# Mutations in a nanobody designed against a Paenibacillus sialate O-acetylesterase domain-containing protein

Target, a sialate O-acetylesterase domain-containing protein from Paenibacillus: MEPSGMKLFLLIGQSNMAGRGELTAGELTPVPGVWSLAADLTWKAAVDPLHYDKPEIAGVGPGLTFAETIAAQGSQPIGLIPCAVGGTRIERWVGGADLYEAALQRARAALPHGELSGILWAQGESDSDDAECARAYEEQYFSLIRDVREDLGCGTKVPFIAAKLGTFIRESDYPYTRYIQAAVEAAADRFPSYGWVSSDGLEHKGDFLHYDAQSARELGKRFAQRYLSMMSGRS

Starting nanobody, numbered sequentially along the chain: QLQLVESGGGLVQAGGSMRLSCAASGSISFSYSGWHRQAPGKQRELVAAINDGVTDYDDSVKGRFTISRDNTKNTVYLQMNSLKVEDTAVYYCARRDSDDGELDYWGQGTQVTVSS

Predicted starting complex, target first:
Amino acid sequence: MEPSGMKLFLLIGQSNMAGRGELTAGELTPVPGVWSLAADLTWKAAVDPLHYDKPEIAGVGPGLTFAETIAAQGSQPIGLIPCAVGGTRIERWVGGADLYEAALQRARAALPHGELSGILWAQGESDSDDAECARAYEEQYFSLIRDVREDLGCGTKVPFIAAKLGTFIRESDYPYTRYIQAAVEAAADRFPSYGWVSSDGLEHKGDFLHYDAQSARELGKRFAQRYLSMMSGRS
Amino acid sequence: QLQLVESGGGLVQAGGSMRLSCAASGSISFSYSGWHRQAPGKQRELVAAINDGVTDYDDSVKGRFTISRDNTKNTVYLQMNSLKVEDTAVYYCARRDSDDGELDYWGQGTQVTVSS
């Protein structure tokens, strides 16, 4: 029996949205009241890894803890729509690009089962290692926010929440993170029902790029706290 | 299949110079390029890195080593001057795929031995 009447959350971005935190025995237990849309478009009880972009390295990400936290506040059932793909630049996420279109298809497949209730974004590491990509990021990012809201018919009621990039990222690897961080902040002045979450104090898994499991879960809690604040207050 | 081919290692006397090269077979574009080294009994450590003209060096090699790249030959270099016995290690080239930021390529390593 497939779930219905769900609050649906679209998960888009790259590896830190998908999750690369190491799995342990505790991550094998499904979260009650939370469902995840599998690659074959069937609904499964949600358990990490939620994403299937790179099965050999898929792990703990922010999506499950996000859903668990809001479910604990009485918002059930929840449907997660995993769409993130590691190592990808924002140009694949703008309107008409392959990952954008794939995410739309998955969201549309989910809509008969609930109502789109939020869009979570964590991406930009791949655009911060090249000056041209970094300088073009803001315009592409703003077009993504505008286009996804228009194409999914969600208007300005559905929160779009982005994560800032990890503060542990080394400049020798990614010289231009400041452009992505600035664009994430600047969107708050441009779009209604938009928020972002800080990465301050979060830790990497040893590679100065991907969150460890504890930090991926904490990021999920920060997404949830922002979402709940936006729903309880003004847009 | 892409391969990184390292060359230029070998034996050198302390105070000498050596240049390592890392050429890529194939047409893949790279963003990050770096040299790492691993001395016996130690963890692999970053020596020098370059991306889009921005360079970084381990403190132990600043002023003595220079990383550079030649995009027309798809090659990255490490010029090592004023070599010390402590620089003895296997040196590895690593480069990041421009199209998949989670895909790094590593060379097989080249031995650098600095004799007193």

All structures are predicted, and each effect comes from comparing modelled interfaces rather than from measurement.

## Step 1: Y32L and N51F

Y32L with N51F is predicted to weaken binding greatly relative to the starting design, which serves as the reference. In the binder, Y32 of CDR1 rests against target D173, and N51 of CDR2 hydrogen-bonds to the backbone of target D129. The mutant has no reliable placement. Phenylalanine cannot form a side-chain hydrogen bond, which may contribute.

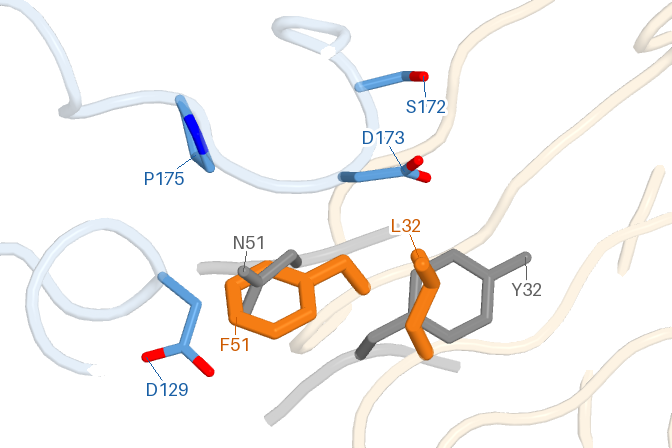
Y32L and N51F, with old side chains gray, new ones orange, and target D129, S172, D173 and P175 blue. In every panel, a dashed line is a polar contact in that particular model; only those that persist from model to model count as bonds in the text.

## Step 2: A49H and D56Y

The CDR2 mutations A49H and D56Y are strongly disfavored by the calculation. Binder A49 has no consistent partner on the target, and D56 only grazes target S172. These contacts do not explain why the mutant loses a defined binding mode.

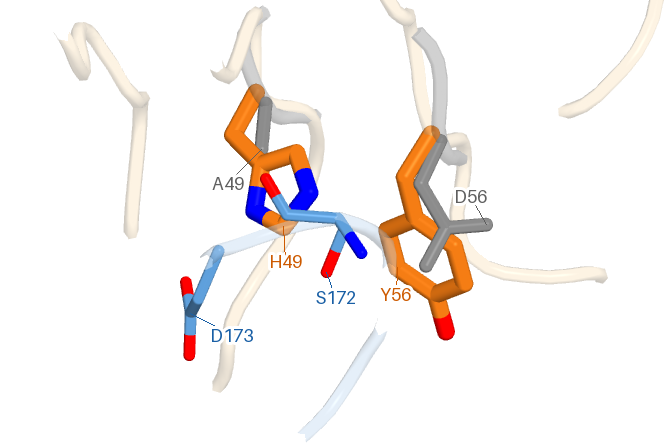
A49H and D56Y overlaid on the reference pose, with target S172 and D173.

## Step 3: Y32H and E102I

With Y32H and E102I, the nanobody is expected to be a much weaker binder. Its CDR3 residue E102 forms salt bridges with target R20 and K54, hydrogen-bonds to H210, and nestles against S15, G86, G87 and H210. Isoleucine offers neither charge nor hydrogen bonding, a plausible reason for the uncertain pose, although the packing residue Y32 is also replaced.

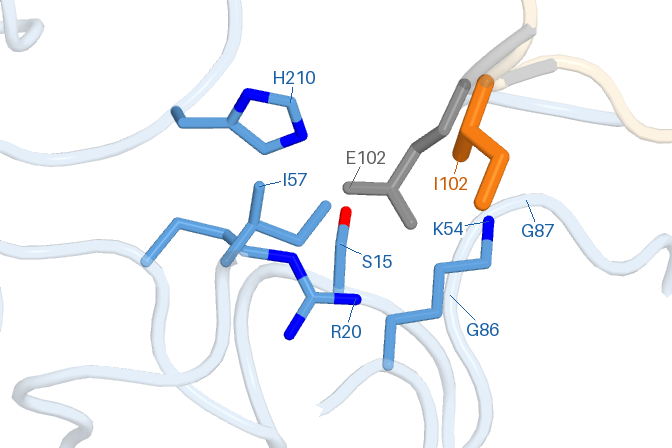
E102I overlaid on the reference pose, with target S15, R20, K54 and H210.

## Step 4: D52E and R96S

D52E and R96S together sharply weaken predicted binding. Binder R96, in CDR3, lies against target Y174 and hydrogen-bonds to it, whereas D52, in CDR2, has no stable contact. The mutant cannot be placed reliably, perhaps because serine is too short to reach the tyrosine.

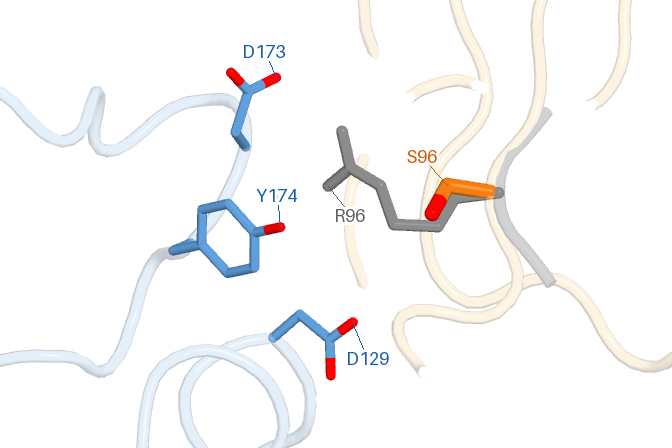
R96S overlaid on the reference pose, with target D129, D173 and Y174.

## Step 5: D52L and E102Y

The pair D52L and E102Y is disfavored by the calculation. Tyrosine at binder position 102 can hydrogen-bond but lacks the charge that complements target R20 and K54. The pose is uncertain, and the effect of D52L cannot be separated.

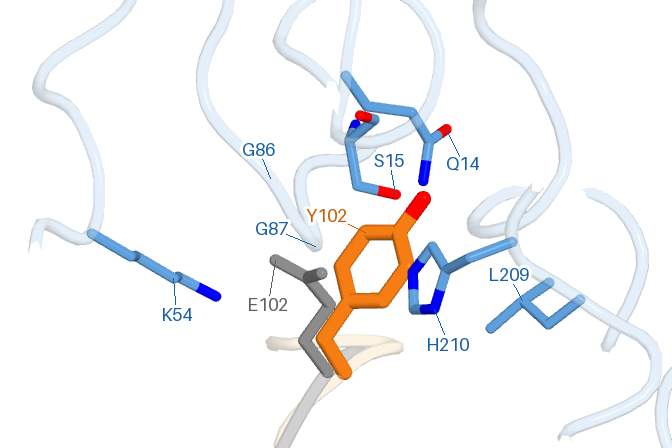
E102Y overlaid on the reference pose, with target S15, K54, L209 and H210.

## Step 6: R96M and E102S

Combining R96M and E102S is expected to give a far weaker binder. Methionine lacks the arginine's hydrogen-bond donors for target Y174, and serine cannot form salt bridges with target R20 or K54. Either loss could explain the unresolved binding mode.

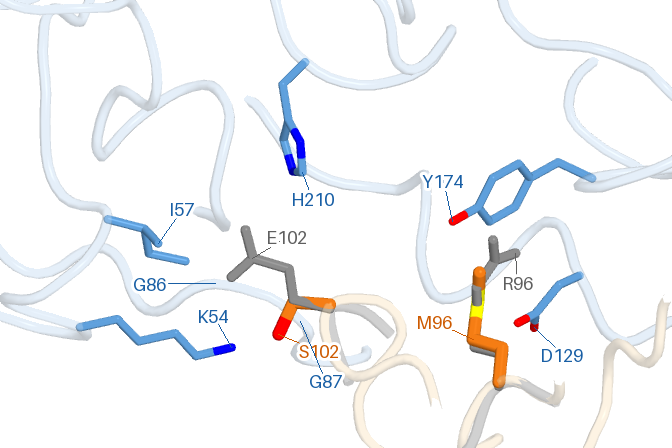
R96M and E102S overlaid on the reference pose, with target K54, Y174 and H210.

## Step 7: Y32H and D52V

Y32H plus D52V is predicted to weaken binding severely. Histidine may fit target D173 less well than tyrosine does, and valine removes a charge from CDR2. Without a dependable pose, the cause remains open.

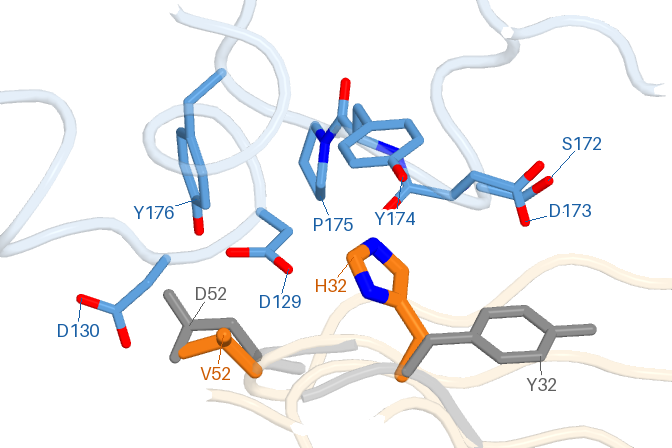
Y32H and D52V overlaid on the reference pose, with target D129, D130, D173 and Y176.

## Step 8: D100E and E102F

D100E and E102F, both in CDR3, are heavily disfavored by the calculation. In the reference, both acids pair with target K54. The mutations lengthen one and replace the other with a nonpolar ring, probably a poor match for this basic patch, and no clear pose emerges.

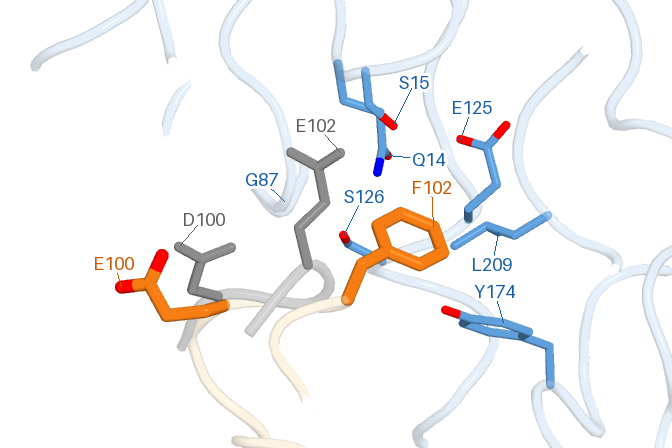
D100E and E102F overlaid on the reference pose, with target S15, G87, Y174 and L209.

## Step 9: N51D and G101R

For N51D with G101R, much weaker binding is predicted, and the placement is unreliable. In the reference, binder G101 and target G87 are hydrogen-bonded through their backbones, a close approach that arginine may obstruct. Aspartate at position 51 might also be repelled by target D129.

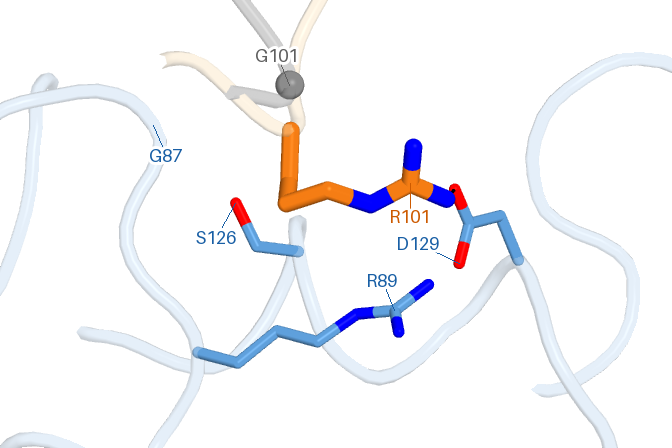
G101R with target G87, R89, S126 and D129.

## Step 10: S31G and E102D

The S31G and E102D mutant is expected to be a weaker binder. Binder S31 only brushes target R89 and D129, though glycine could loosen CDR1. Aspartate keeps the charge of E102 with less reach, so length may matter there, but the pose is too uncertain to confirm this.

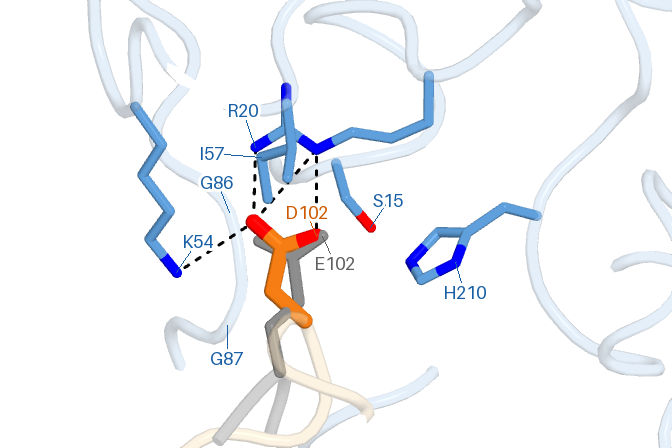
E102D with target S15, R20, K54 and H210.

## Step 11: D52S and R96F

D52S together with R96F is strongly disfavored by the calculation. Phenylalanine could in principle stack on target Y174 but cannot reproduce the hydrogen bond from binder R96. That loss, or the change at D52, may leave the complex poorly defined.

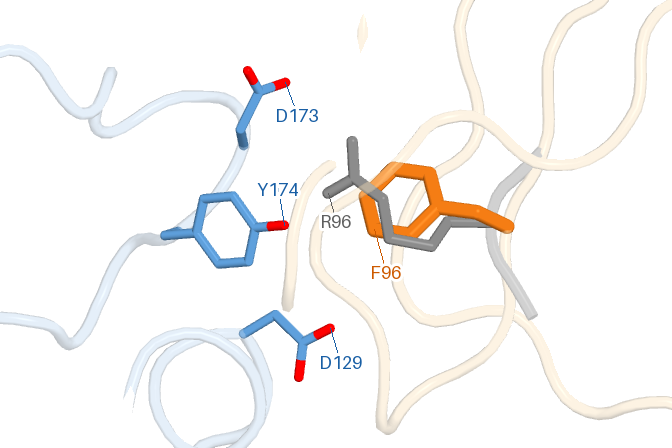
R96F overlaid on the reference pose, with target D129, D173 and Y174.

## Step 12: R96W and S98E

Introducing R96W and S98E is predicted to weaken binding markedly, with no settled pose. Binder S98, in CDR3, has no persistent contact to lose. Bulky tryptophan may not fit beside target Y174, and the added negative charge could also contribute.

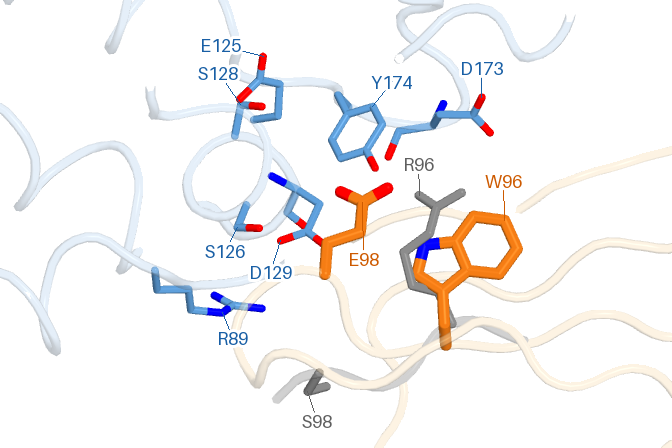
R96W and S98E overlaid on the reference pose, with target R89, D129, D173 and Y174.

## Step 13: D52F and S98D

A nanobody carrying D52F and S98D is expected to be a much weaker binder. Neither original residue engages the target steadily, and the mutant's placement is doubtful, so the contacts offer no explanation. The starting design remains the reference.

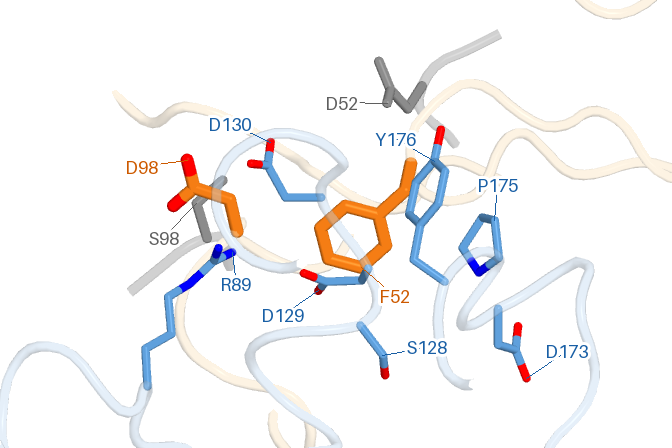
D52F and S98D overlaid on the reference pose, with target R89, D130 and Y176.

## Step 14: S98R and L103K

S98R with L103K is predicted to strengthen binding. Where serine had no lasting partner, binder R98 forms a salt bridge with target D130. It also lies against target R89 and hydrogen-bonds to it through its own backbone, gains that apparently outweigh the like charges. Position 103 makes no steady contact before or after, so R98 is the likelier contributor, although it is not tested alone. Both mutations enter the reference.

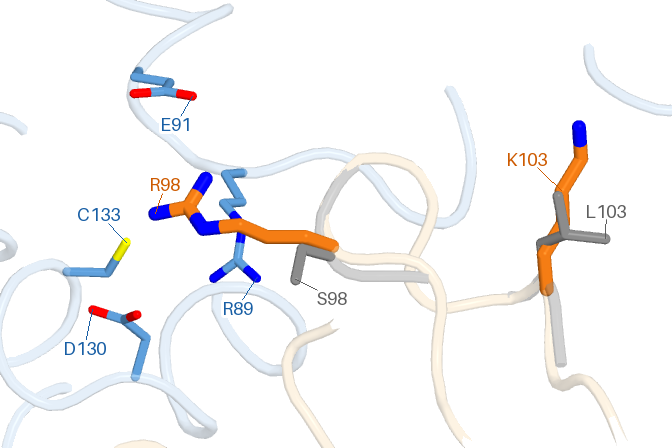
S98R and L103K with target R89, E91, D130 and C133.

## Step 15: Y32N and D99N

The pair Y32N and D99N is strongly favored by the calculation over the step 14 reference. Binder N32 keeps the packing against target D173 and adds a hydrogen bond to its backbone. Position 99 only skims target G87 in either form.

Elsewhere, binder N51 gains packing against target D173 and a main-chain hydrogen bond with S172. Binder D52 gains a hydrogen bond to target Y176 and no longer sits near the like charge of D130. Binder R96 gives up a salt bridge with target D129 and a hydrogen bond to the D173 backbone. The compact amide at position 32 may let CDR2 settle more closely, but credit cannot be divided between the mutations. Both are carried forward.

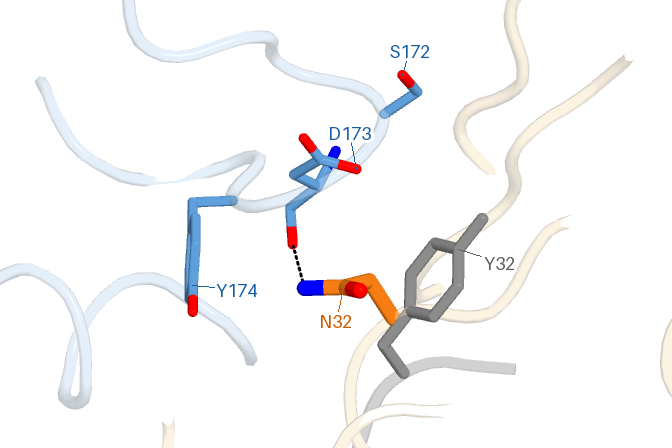
Y32N with target S172, D173 and Y174.

## Step 16: N32K and D100N

N32K plus D100N is predicted to weaken binding greatly against the step 15 reference, which is retained. Binder K32 still lies against target D173 but trades the backbone hydrogen bond for a salt bridge. At position 100, the salt bridge with target K54 becomes a hydrogen bond.

Binder N51 loses its newly gained contacts, and D52 again approaches target D130. Binder S31 exchanges packing for a hydrogen bond with target D129, and R96 gains a salt bridge with target D173. The new ion pairs seemingly cannot offset a poorer CDR2 fit, the lost charge at position 100, or both.

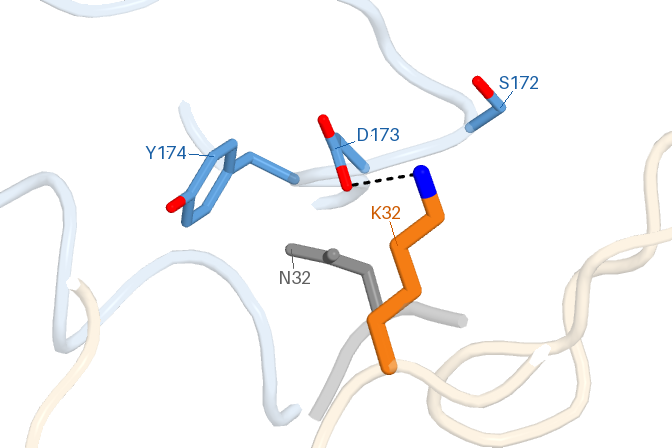
N32K with target S172, D173 and Y174.

## The design with Y32N, S98R, D99N and L103K

The step 15 design is the best overall. Its interface is modelled with confidence, and it is expected to be a much stronger binder than the starting nanobody.

Final sequence: QLQLVESGGGLVQAGGSMRLSCAASGSISFSNSGWHRQAPGKQRELVAAINDGVTDYDDSVKGRFTISRDNTKNTVYLQMNSLKVEDTAVYYCARRDRNDGEKDYWGQGTQVTVSS

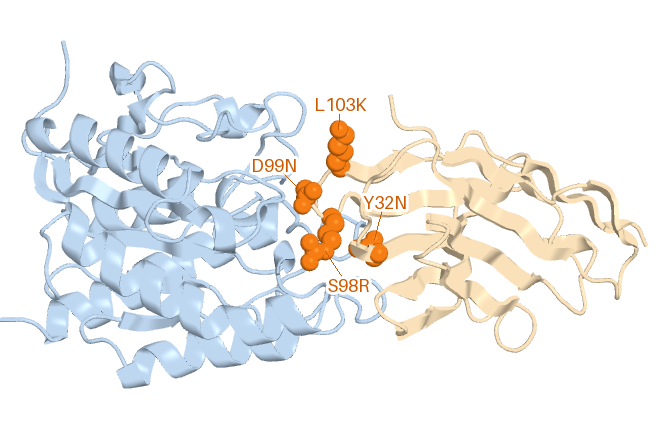
The whole final complex, with the target pale blue, the binder pale orange, and side chains that differ from the start as orange spheres.

The predictions favor a polar interface with locally matched charges. In CDR3, this means glutamate at 102 for target R20, K54 and H210, despite nearby D53; aspartate at 100 for target K54; and glycine at 101 against the target G87 backbone. Arginine is preferred at 96, for target Y174, and at 98, for target D130. Asparagines at binder positions 32 and 51 suit the target backbone around D129, S172 and D173. They are supported by binder S31 against target D129, binder D52 against target Y176, and binder V54 against target E171, S172 and P175.

The calculations disfavor designs that shorten or neutralize E102, replace N51, D52, R96, D100 or G101, put an acid at 98, or put leucine, histidine or lysine at 32. Because every mutation is tested in a pair, these single-position preferences remain inferences.